User: The target is a bacteriophage protein from Alphaproteobacteria: MFGLGDVITDHNGKTYIFVRATAAIAQFDVITFDETHSGVVAPLSLSNDARGDRAAVAPFAFASGEYGWVQIYGACTMNVLASCAANVRLNTTGTAGSLDDDGTTGAMQVEGIFLTTARGGTNGSAAGILNWPIISVTL
The starting design is a 65-residue minibinder: QFDYLEFFEKLIKSVKEDGMKISEKQVNFVAEMVLDSADDEDGEEFSEEELELLEELKEAVKENQ

Here is the predicted structure of the unmutated complex.
């Protein structure tokens, strides 16, 4: 079988990793995946695990059970909540797959990911940048 | 050096033999990404063999839908 966790880097220096979606993922959703490379839209919280999960952005939607590539490095388009600011730390939200900068208690901080262009007054996608994101601390 | 024949052959086997579920969008995306990277290195296109495997992969994906 083609290998989960296989990495490919394109001509523009963007790096992708091969994962399997365990539930539906929308285009531009931020996802989390563990060492088995099973991916799900990033939830508000995860069970506390000292090892932490990795994060990525889906350039295309996945149906549940589908395999494909998600982005872990480089410039991307990613889903965020309204008014999410550029160049600040991001955290998970109650809208699975979308990040924000509000620092909500109980959310997870995601390192290695931030917007390069601030989001406007509605939820949606915005330009960002990825550097091998990881689920960090619970806020 | 990336071996495009091996790459597409493994994907085809995964779809046909292992029942790997992958969308046509994902196949088109990776084919374009891999082709663009090859062009940049030496300006070479996929060989006839590689193009035939890519078409076989696309057909296998459609049959699995």
């Amino acid at each position: 079988m083609f290998g989960l966790g296989d990495v490919i880097t394109d001509h523009n220096g963007k790096t992708y990793i091969f994962v399997r979606a365990t539930a539906a993922i929308a285009q531009f959703d931020v996802i989390t995946f563990d060492e088995t490379h099973s991916g799900v839209v990033a939830p508000l919280s995860l069970s506390n695990d000292a090892r932490g999960d990795r994060a990525a952005v889906a350039p295309f939607a996945f149906a549940s059970g589908e395999y494909g590539w998600v982005q872990i490095y480089g410039a991307c388009t990613m889903n965020v909540l309204a008014s999410c600011a550029a160049n600040v730390r991001l955290n998970t939200t109650g809208t699975a797959g979308s990040l924000d900068d509000d620092g909500t208690t109980g959310a997870m901080q995601v390192e290695g990911i931030f917007l390069t262009t601030a989001r406007g007054g509605t939820n949606g996608s915005a330009a960002g940048i990825l550097n091998w994101p990881i689920i960090s601390v619970t806020l | 050096q990336f071996d495009y024949l091996e790459f597409f052959e493994k994907l085809i086997k995964s779809v046909k033999e292992d029942g790997m579920k992958i969308s046509e969008k994902q196949v088109n995306f990776v084919a374009e990404m891999v082709l663009d990277s090859a062009d940049d290195e030496d300006g070479e296109e996929f060989s006839e063999e590689e193009l035939e495997l890519l078409e076989e992969l696309k057909e296998a994906v459609k049959e699995n839908q």
How does it sit on the target?

Reply: Everything here, structures and binding effects alike, is computed rather than measured. The binder's first helix lays Phe7 and Leu11 against target Phe2 and Trp69, while its Ser14 and Asp18 hydrogen-bond to the target's N-terminal backbone. In the following loop, Met20 meets target Phe18 and Tyr67, and Lys21 pairs backbones with Tyr67. From the second helix, Gln26 bonds to the backbone of target Trp69, Phe29 rests on Tyr16 and Phe60, and Met33 reaches Ile8, Asp10 and Tyr16.

User: Taking that as the parent sequence, does the F7M, D40G variant gain or lose affinity?

Reply: Neither; predicted affinity is roughly conserved. Binder Met7 keeps target Phe2 but gives up Trp69, as does binder Ile22. Position 40 has no lasting contact either way. A flexible hydrophobic side chain seems tolerable at 7, but the parent stays.

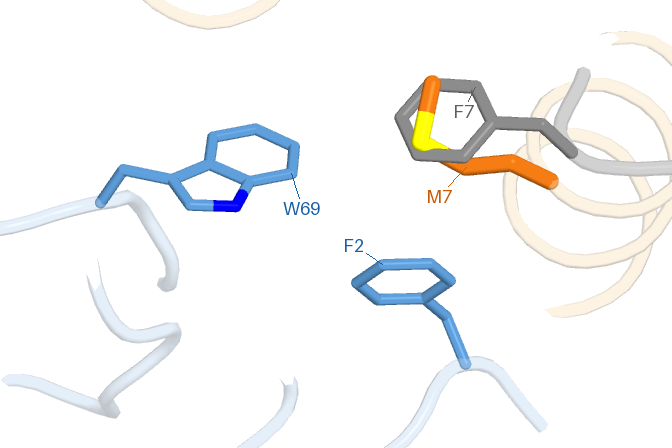
F7M beside target Phe2 and Trp69, with the old side chain gray, the new one orange and target residues blue. Only one of the repeated predictions is pictured each time, with dashes for its possible hydrogen bonds; some don't hold up in repeat predictions, and the text doesn't count them.

User: Tell me what I22F with F29Y does to affinity.

Reply: It lowers predicted affinity sharply. Binder Ile22 normally touches target Trp69, and Phe29 touches Tyr16 and Phe60. The variant cannot be placed reliably, so crowding by the larger side chains is only a guess.

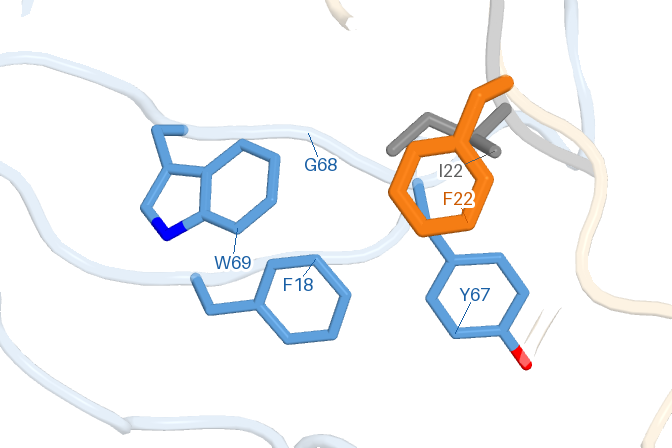
I22F with target Phe18, Tyr67 and Trp69.

User: After S14D and V30I, how well does this binder bind?

Reply: Less well than the parent, by prediction. Binder Asp14 stays against target Met1 and Phe2 but loses serine's hydrogen bond to the Phe2 backbone. Ile30 keeps target Trp69 and adds Ile8. The lost bond may outweigh that addition, though the mutations aren't separated.

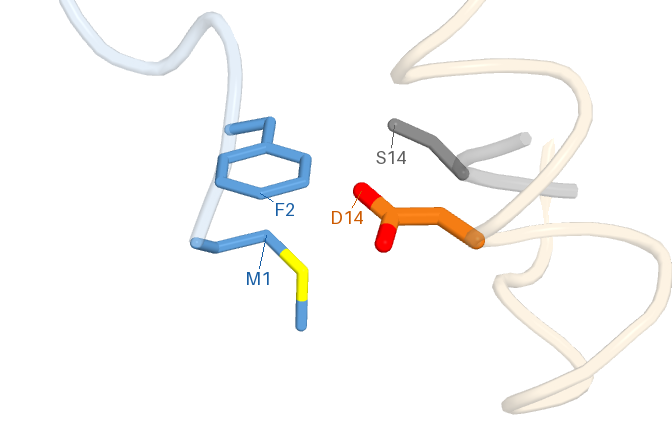
S14D with target Met1 and Phe2.

User: Does combining F7H, D18I, F29K and M33Y gain or lose affinity?

Reply: It is predicted to lose a great deal, and no dependable binding arrangement emerges. All of these positions touch the target in the parent. Replacing the binder's Phe7 and Phe29 with polar residues plausibly weakens its cover of the target's aromatic rings, but no single mutation can be blamed.

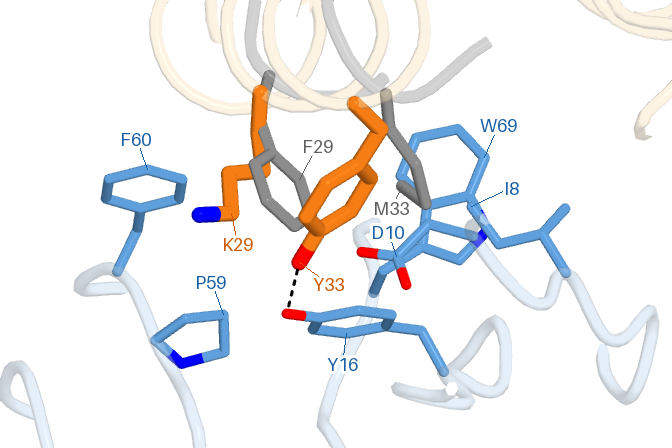
M33Y and F29K with target Ile8, Asp10, Tyr16 and Phe60.

User: What do L11G and M33R do to affinity?

Reply: They lower it in the prediction. Binder Gly11 only grazes target Phe2, where leucine covers both Phe2 and Trp69. Arg33 gives up methionine's packing and brings a positive charge near target Lys14. Either could hurt, and binder Asp18 also loses its bond to target Met1.

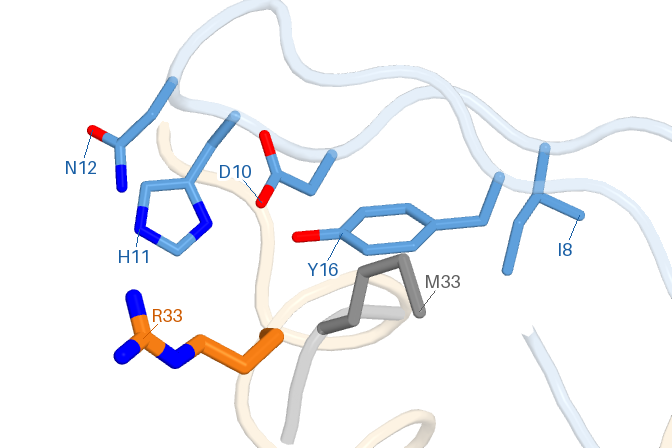
M33R with target Ile8, Asp10 and Tyr16.

User: How well does it bind after D36S, S37A and E41Q?

Reply: About as well as before, in the model. Binder Ser36 keeps the contact with target His11 and adds a hydrogen bond, while positions 37 and 41 contribute little either way. The binder's Phe2 slips off target Ile8. With no clear net benefit, the parent stays.

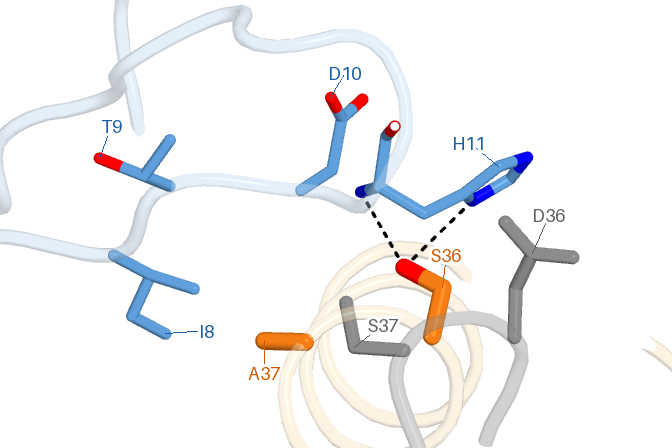
D36S and S37A with target Thr9, Asp10 and His11.

User: Is affinity gained or lost with S14V, F29I and V30W?

Reply: Much is lost, according to the prediction, and the binder's placement becomes uncertain. Its Val14 lacks serine's bonding hydroxyl, Ile29 lacks the ring that meets target Tyr16 and Phe60, and Trp30 adds bulk where valine meets target Trp69. Any of these might contribute.

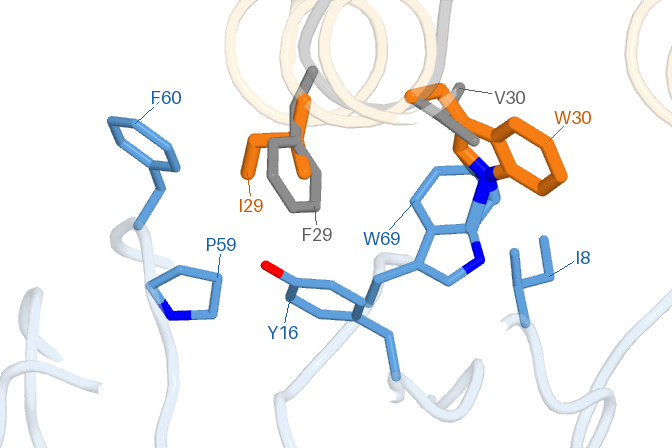
F29I and V30W with target Tyr16, Phe60 and Trp69.

User: Tell me what L11F with Q26H does to affinity.

Reply: It lowers the computed affinity. Yet binder Phe11 adds target Phe18 to leucine's partners, and His26 keeps the Trp69 backbone bond while adding Phe60, Phe62 and a bond to the Ala61 backbone. Binder Ile22 shifts from target Trp69 to Tyr67, and binder Phe2 leaves Ile8. The contacts don't readily explain the decline.

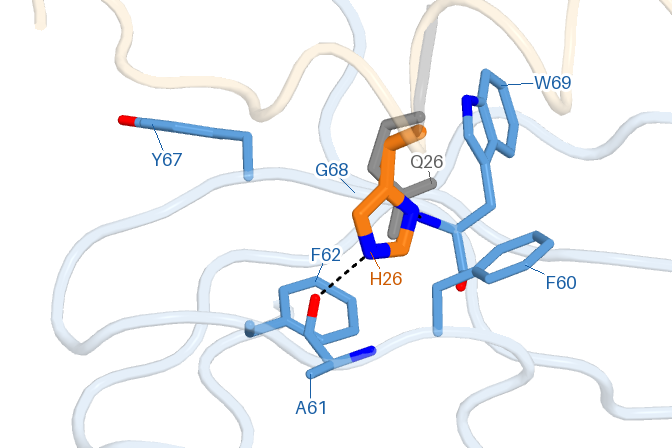
Q26H with target Phe60, Ala61, Phe62 and Trp69.

User: After Q26N and S37A, how well does it bind?

Reply: Less well, the model suggests. Binder Asn26 retains glutamine's contact with target Gly68 and its Trp69 backbone bond; Ala37 loses serine's faint contacts, and binder Phe2 leaves target Ile8. Since S37A also appears in a neutral step, the shorter side chain at 26 is the likelier cause, though the contacts don't show why.

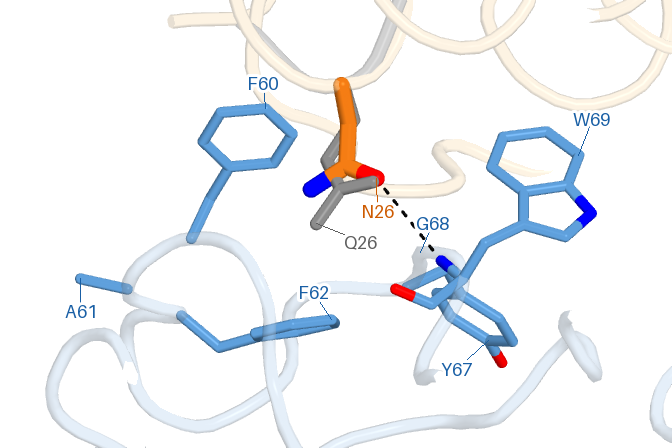
Q26N with target Gly68 and Trp69.

User: Does the S14A, K25Q, F29N variant gain or lose affinity?

Reply: It loses heavily in the prediction. Binder Ala14 lets go of target Met1 and Phe2, Asn29 keeps Phe60 but not Tyr16, and position 25 still just brushes Phe60. The binder's Asp18 and Gln26 also lose their bonds to target backbone, suggesting that both helices loosen.

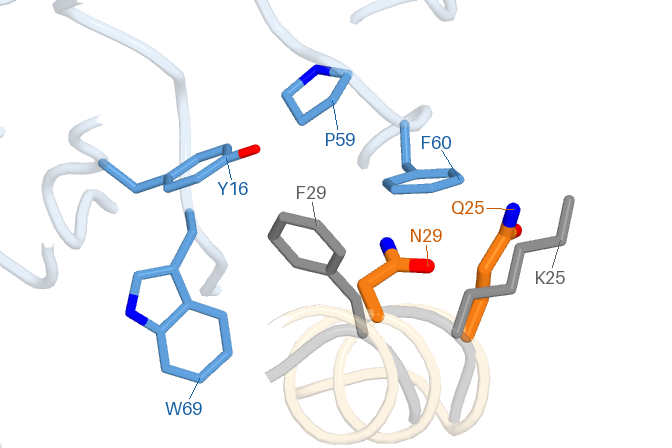
F29N and K25Q with target Tyr16 and Phe60.

User: What happens to affinity with S14T, D18A, M20K and F29Y?

Reply: Predicted affinity falls steeply. Binder Thr14 preserves serine's bond, and Tyr29 adds a hydrogen bond to target Tyr16. However, Ala18 releases target Met1, Lys20 abandons Phe18 and Tyr67, and binder Lys21 loses Ser64 and Glu66. Those losses may dominate, despite a new salt bridge from binder Lys10 to target Asp6.

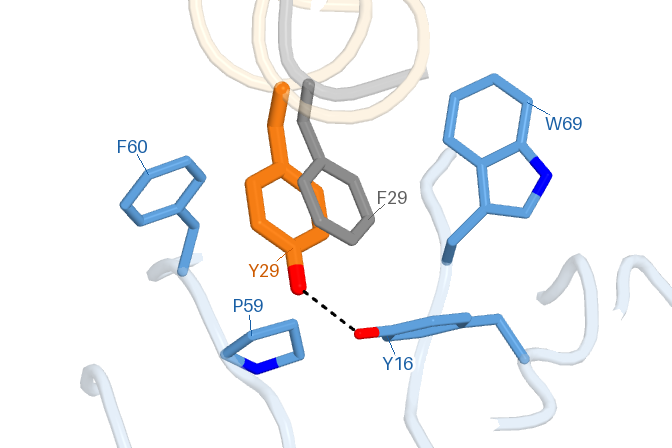
F29Y with target Tyr16, Pro59 and Phe60.

User: How well does it bind after I22M, V30G and M33I?

Reply: Better than before, by prediction, so this becomes the parent sequence. Binder Met22 extends beyond target Trp69 to Phe18 and Tyr67. Ile33 keeps target Ile8 and Tyr16 and trades Asp10 for Trp69, which Gly30 hardly reaches and binder Phe29 now meets. Shrinking position 30 may let its neighbours close around that tryptophan, although binder Leu11 leaves it. The credit belongs to the set.

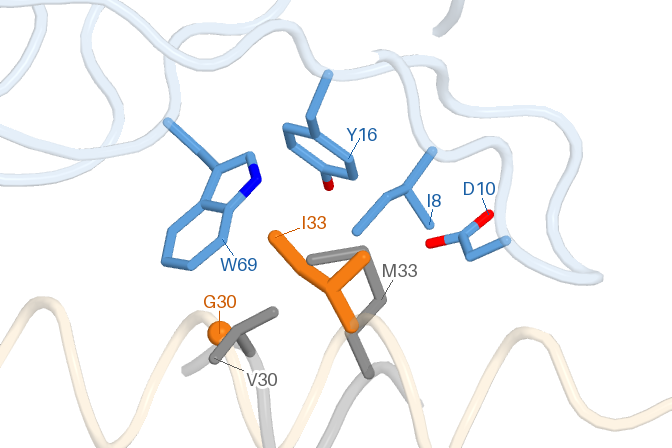
M33I and V30G with target Ile8, Asp10, Tyr16 and Trp69.

User: Do S14I, S23N, S37G and E44R gain or lose affinity against that parent?

Reply: They lose a lot of predicted affinity. Binder Asn23 gains hydrogen bonds to target Glu66 and the Ala61 backbone, but Ile14 loses Met1 and the Phe2 backbone bond. Gly37 skims target His11, Arg44 stays clear, and binder Asp36 loses its backbone pairing with His11. Weaker anchoring at both edges of the site may be responsible.

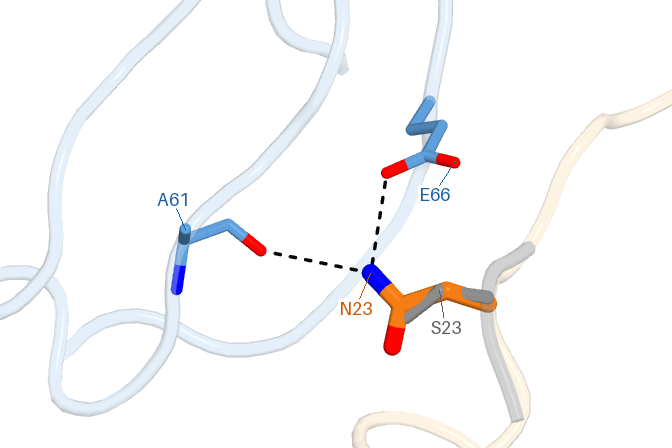
S23N with target Ala61 and Glu66.

User: Tell me what D18Y with M20D does to affinity.

Reply: It lowers modelled affinity greatly. Binder Tyr18 swaps target Met1 for Gly3, Phe18 and Tyr67, while Asp20 loses methionine's hold on Met1, Phe18 and Tyr67. The binder's Phe7 and Ile33 also leave target Trp69. Like lysine earlier, aspartate at 20 disengages, suggesting that charge suits this aromatic patch poorly.

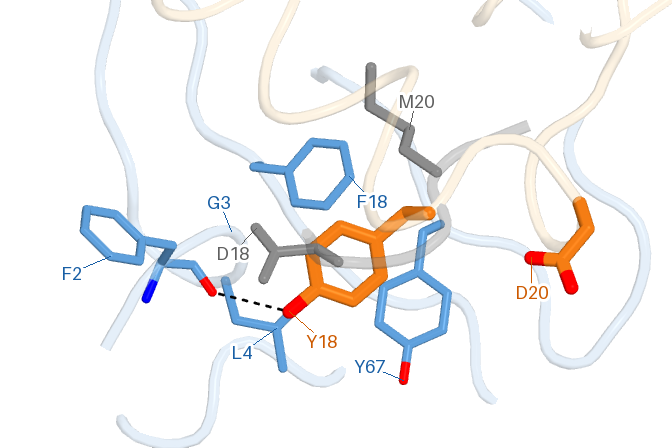
D18Y and M20D with target Phe2, Gly3, Phe18 and Tyr67, the old binder laid onto the new pose.

User: After K10D, V34A, D40G and E41Q, how well does it bind?

Reply: Better, the prediction says, and all four are carried forward. Binder Asp10 touches target Phe2 more lightly than lysine does, Ala34 loses a faint contact with Ile8, and positions 40 and 41 remain uninvolved. The benefit may be indirect: binder Phe2 and Phe7 now reach target Ile8, Leu11 regains Trp69, and binder Asp36 no longer sits near the like charge of target Asp10.

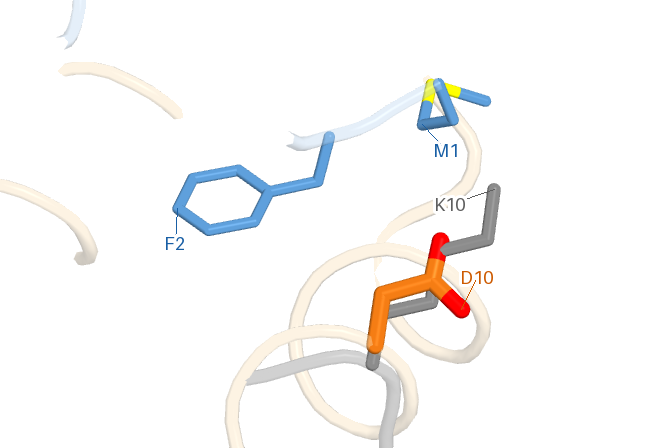
K10D with target Met1 and Phe2.

User: Does the A38I, G43D variant gain or lose affinity?

Reply: It gains predicted affinity and becomes the parent. Binder Ile38 keeps alanine's backbone pairing with target Thr9 and adds side-chain packing against Thr9, Asp10 and His11. Position 43 stays out of contact, so isoleucine is the likelier contributor. The gain comes even though binder Asp36 returns near target Asp10 and binder Leu11 leaves Trp69.

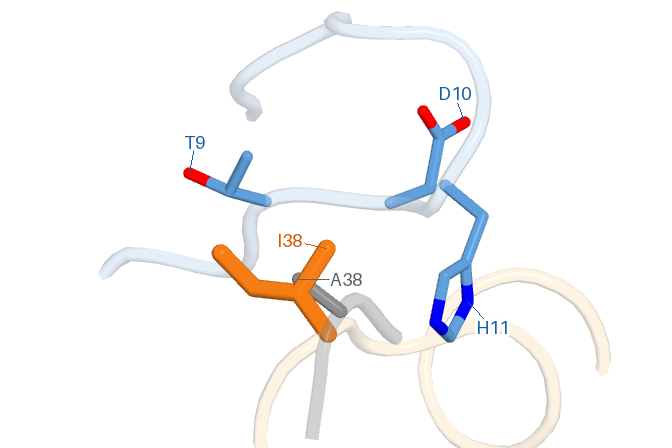
A38I with target Thr9, Asp10 and His11.

User: What do F7V, S14G, Q26L and I33A do to affinity?

Reply: They lower it drastically in the prediction, leaving no trustworthy pose. Binder Val7 and Ala33 shrink side chains that cover target Ile8 and Trp69, while Gly14 and Leu26 remove groups that bond to the Phe2 and Trp69 backbones. Packing and polar anchoring probably suffer together.

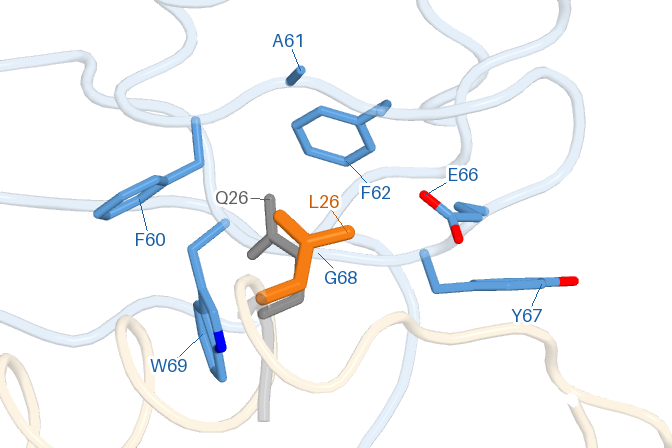
Q26L with target Phe62, Gly68 and Trp69.

User: Which design is best overall, and what does this target want?

Reply: The best carries I22M, V30G, M33I, K10D, V34A, D40G, E41Q, A38I and G43D: QFDYLEFFEDLIKSVKEDGMKMSEKQVNFGAEIALDSIDGQDDEEFSEEELELLEELKEAVKENQ
It is predicted to bind far better than the start, with a confidently modelled interface.

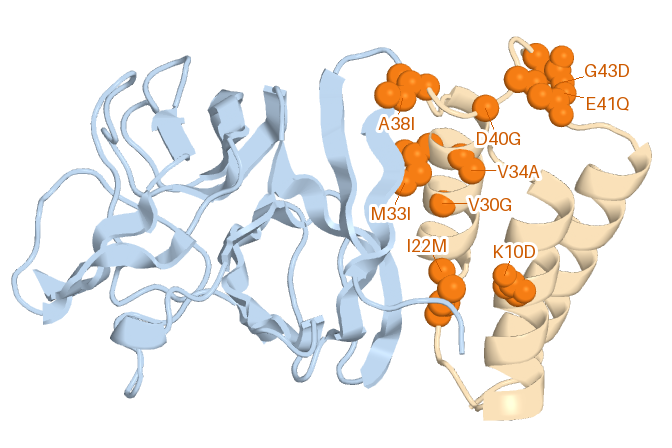
The final complex, with the target pale blue, the binder pale orange and side chains that differ from the start as orange spheres.

The predictions favor hydrophobic cover around target Trp69 and its neighbours. Binder Phe7 and Leu11 meet target Phe2, Met20 and Met22 cover Phe18 and Tyr67, and Phe29 and Ile33 span Tyr16 and Trp69, with little Gly30 between them. Binder Ile38 extends the interface along target Thr9 to His11.

They also favor hydrogen bonds to the target's backbone, from the side chains of binder Ser14, Asp18 and Gln26 and the backbones of Lys21, Asp36 and Ile38. Binder positions 40 and 41 appear tolerant.

The predictions disfavor variants that put charge at binder position 20, arginine at 33 or glycine at 11, or that replace Ser14, Gln26 or Phe29. Because the mutations always come in groups, these preferences are inferences, and extra contacts alone don't guarantee better predicted binding.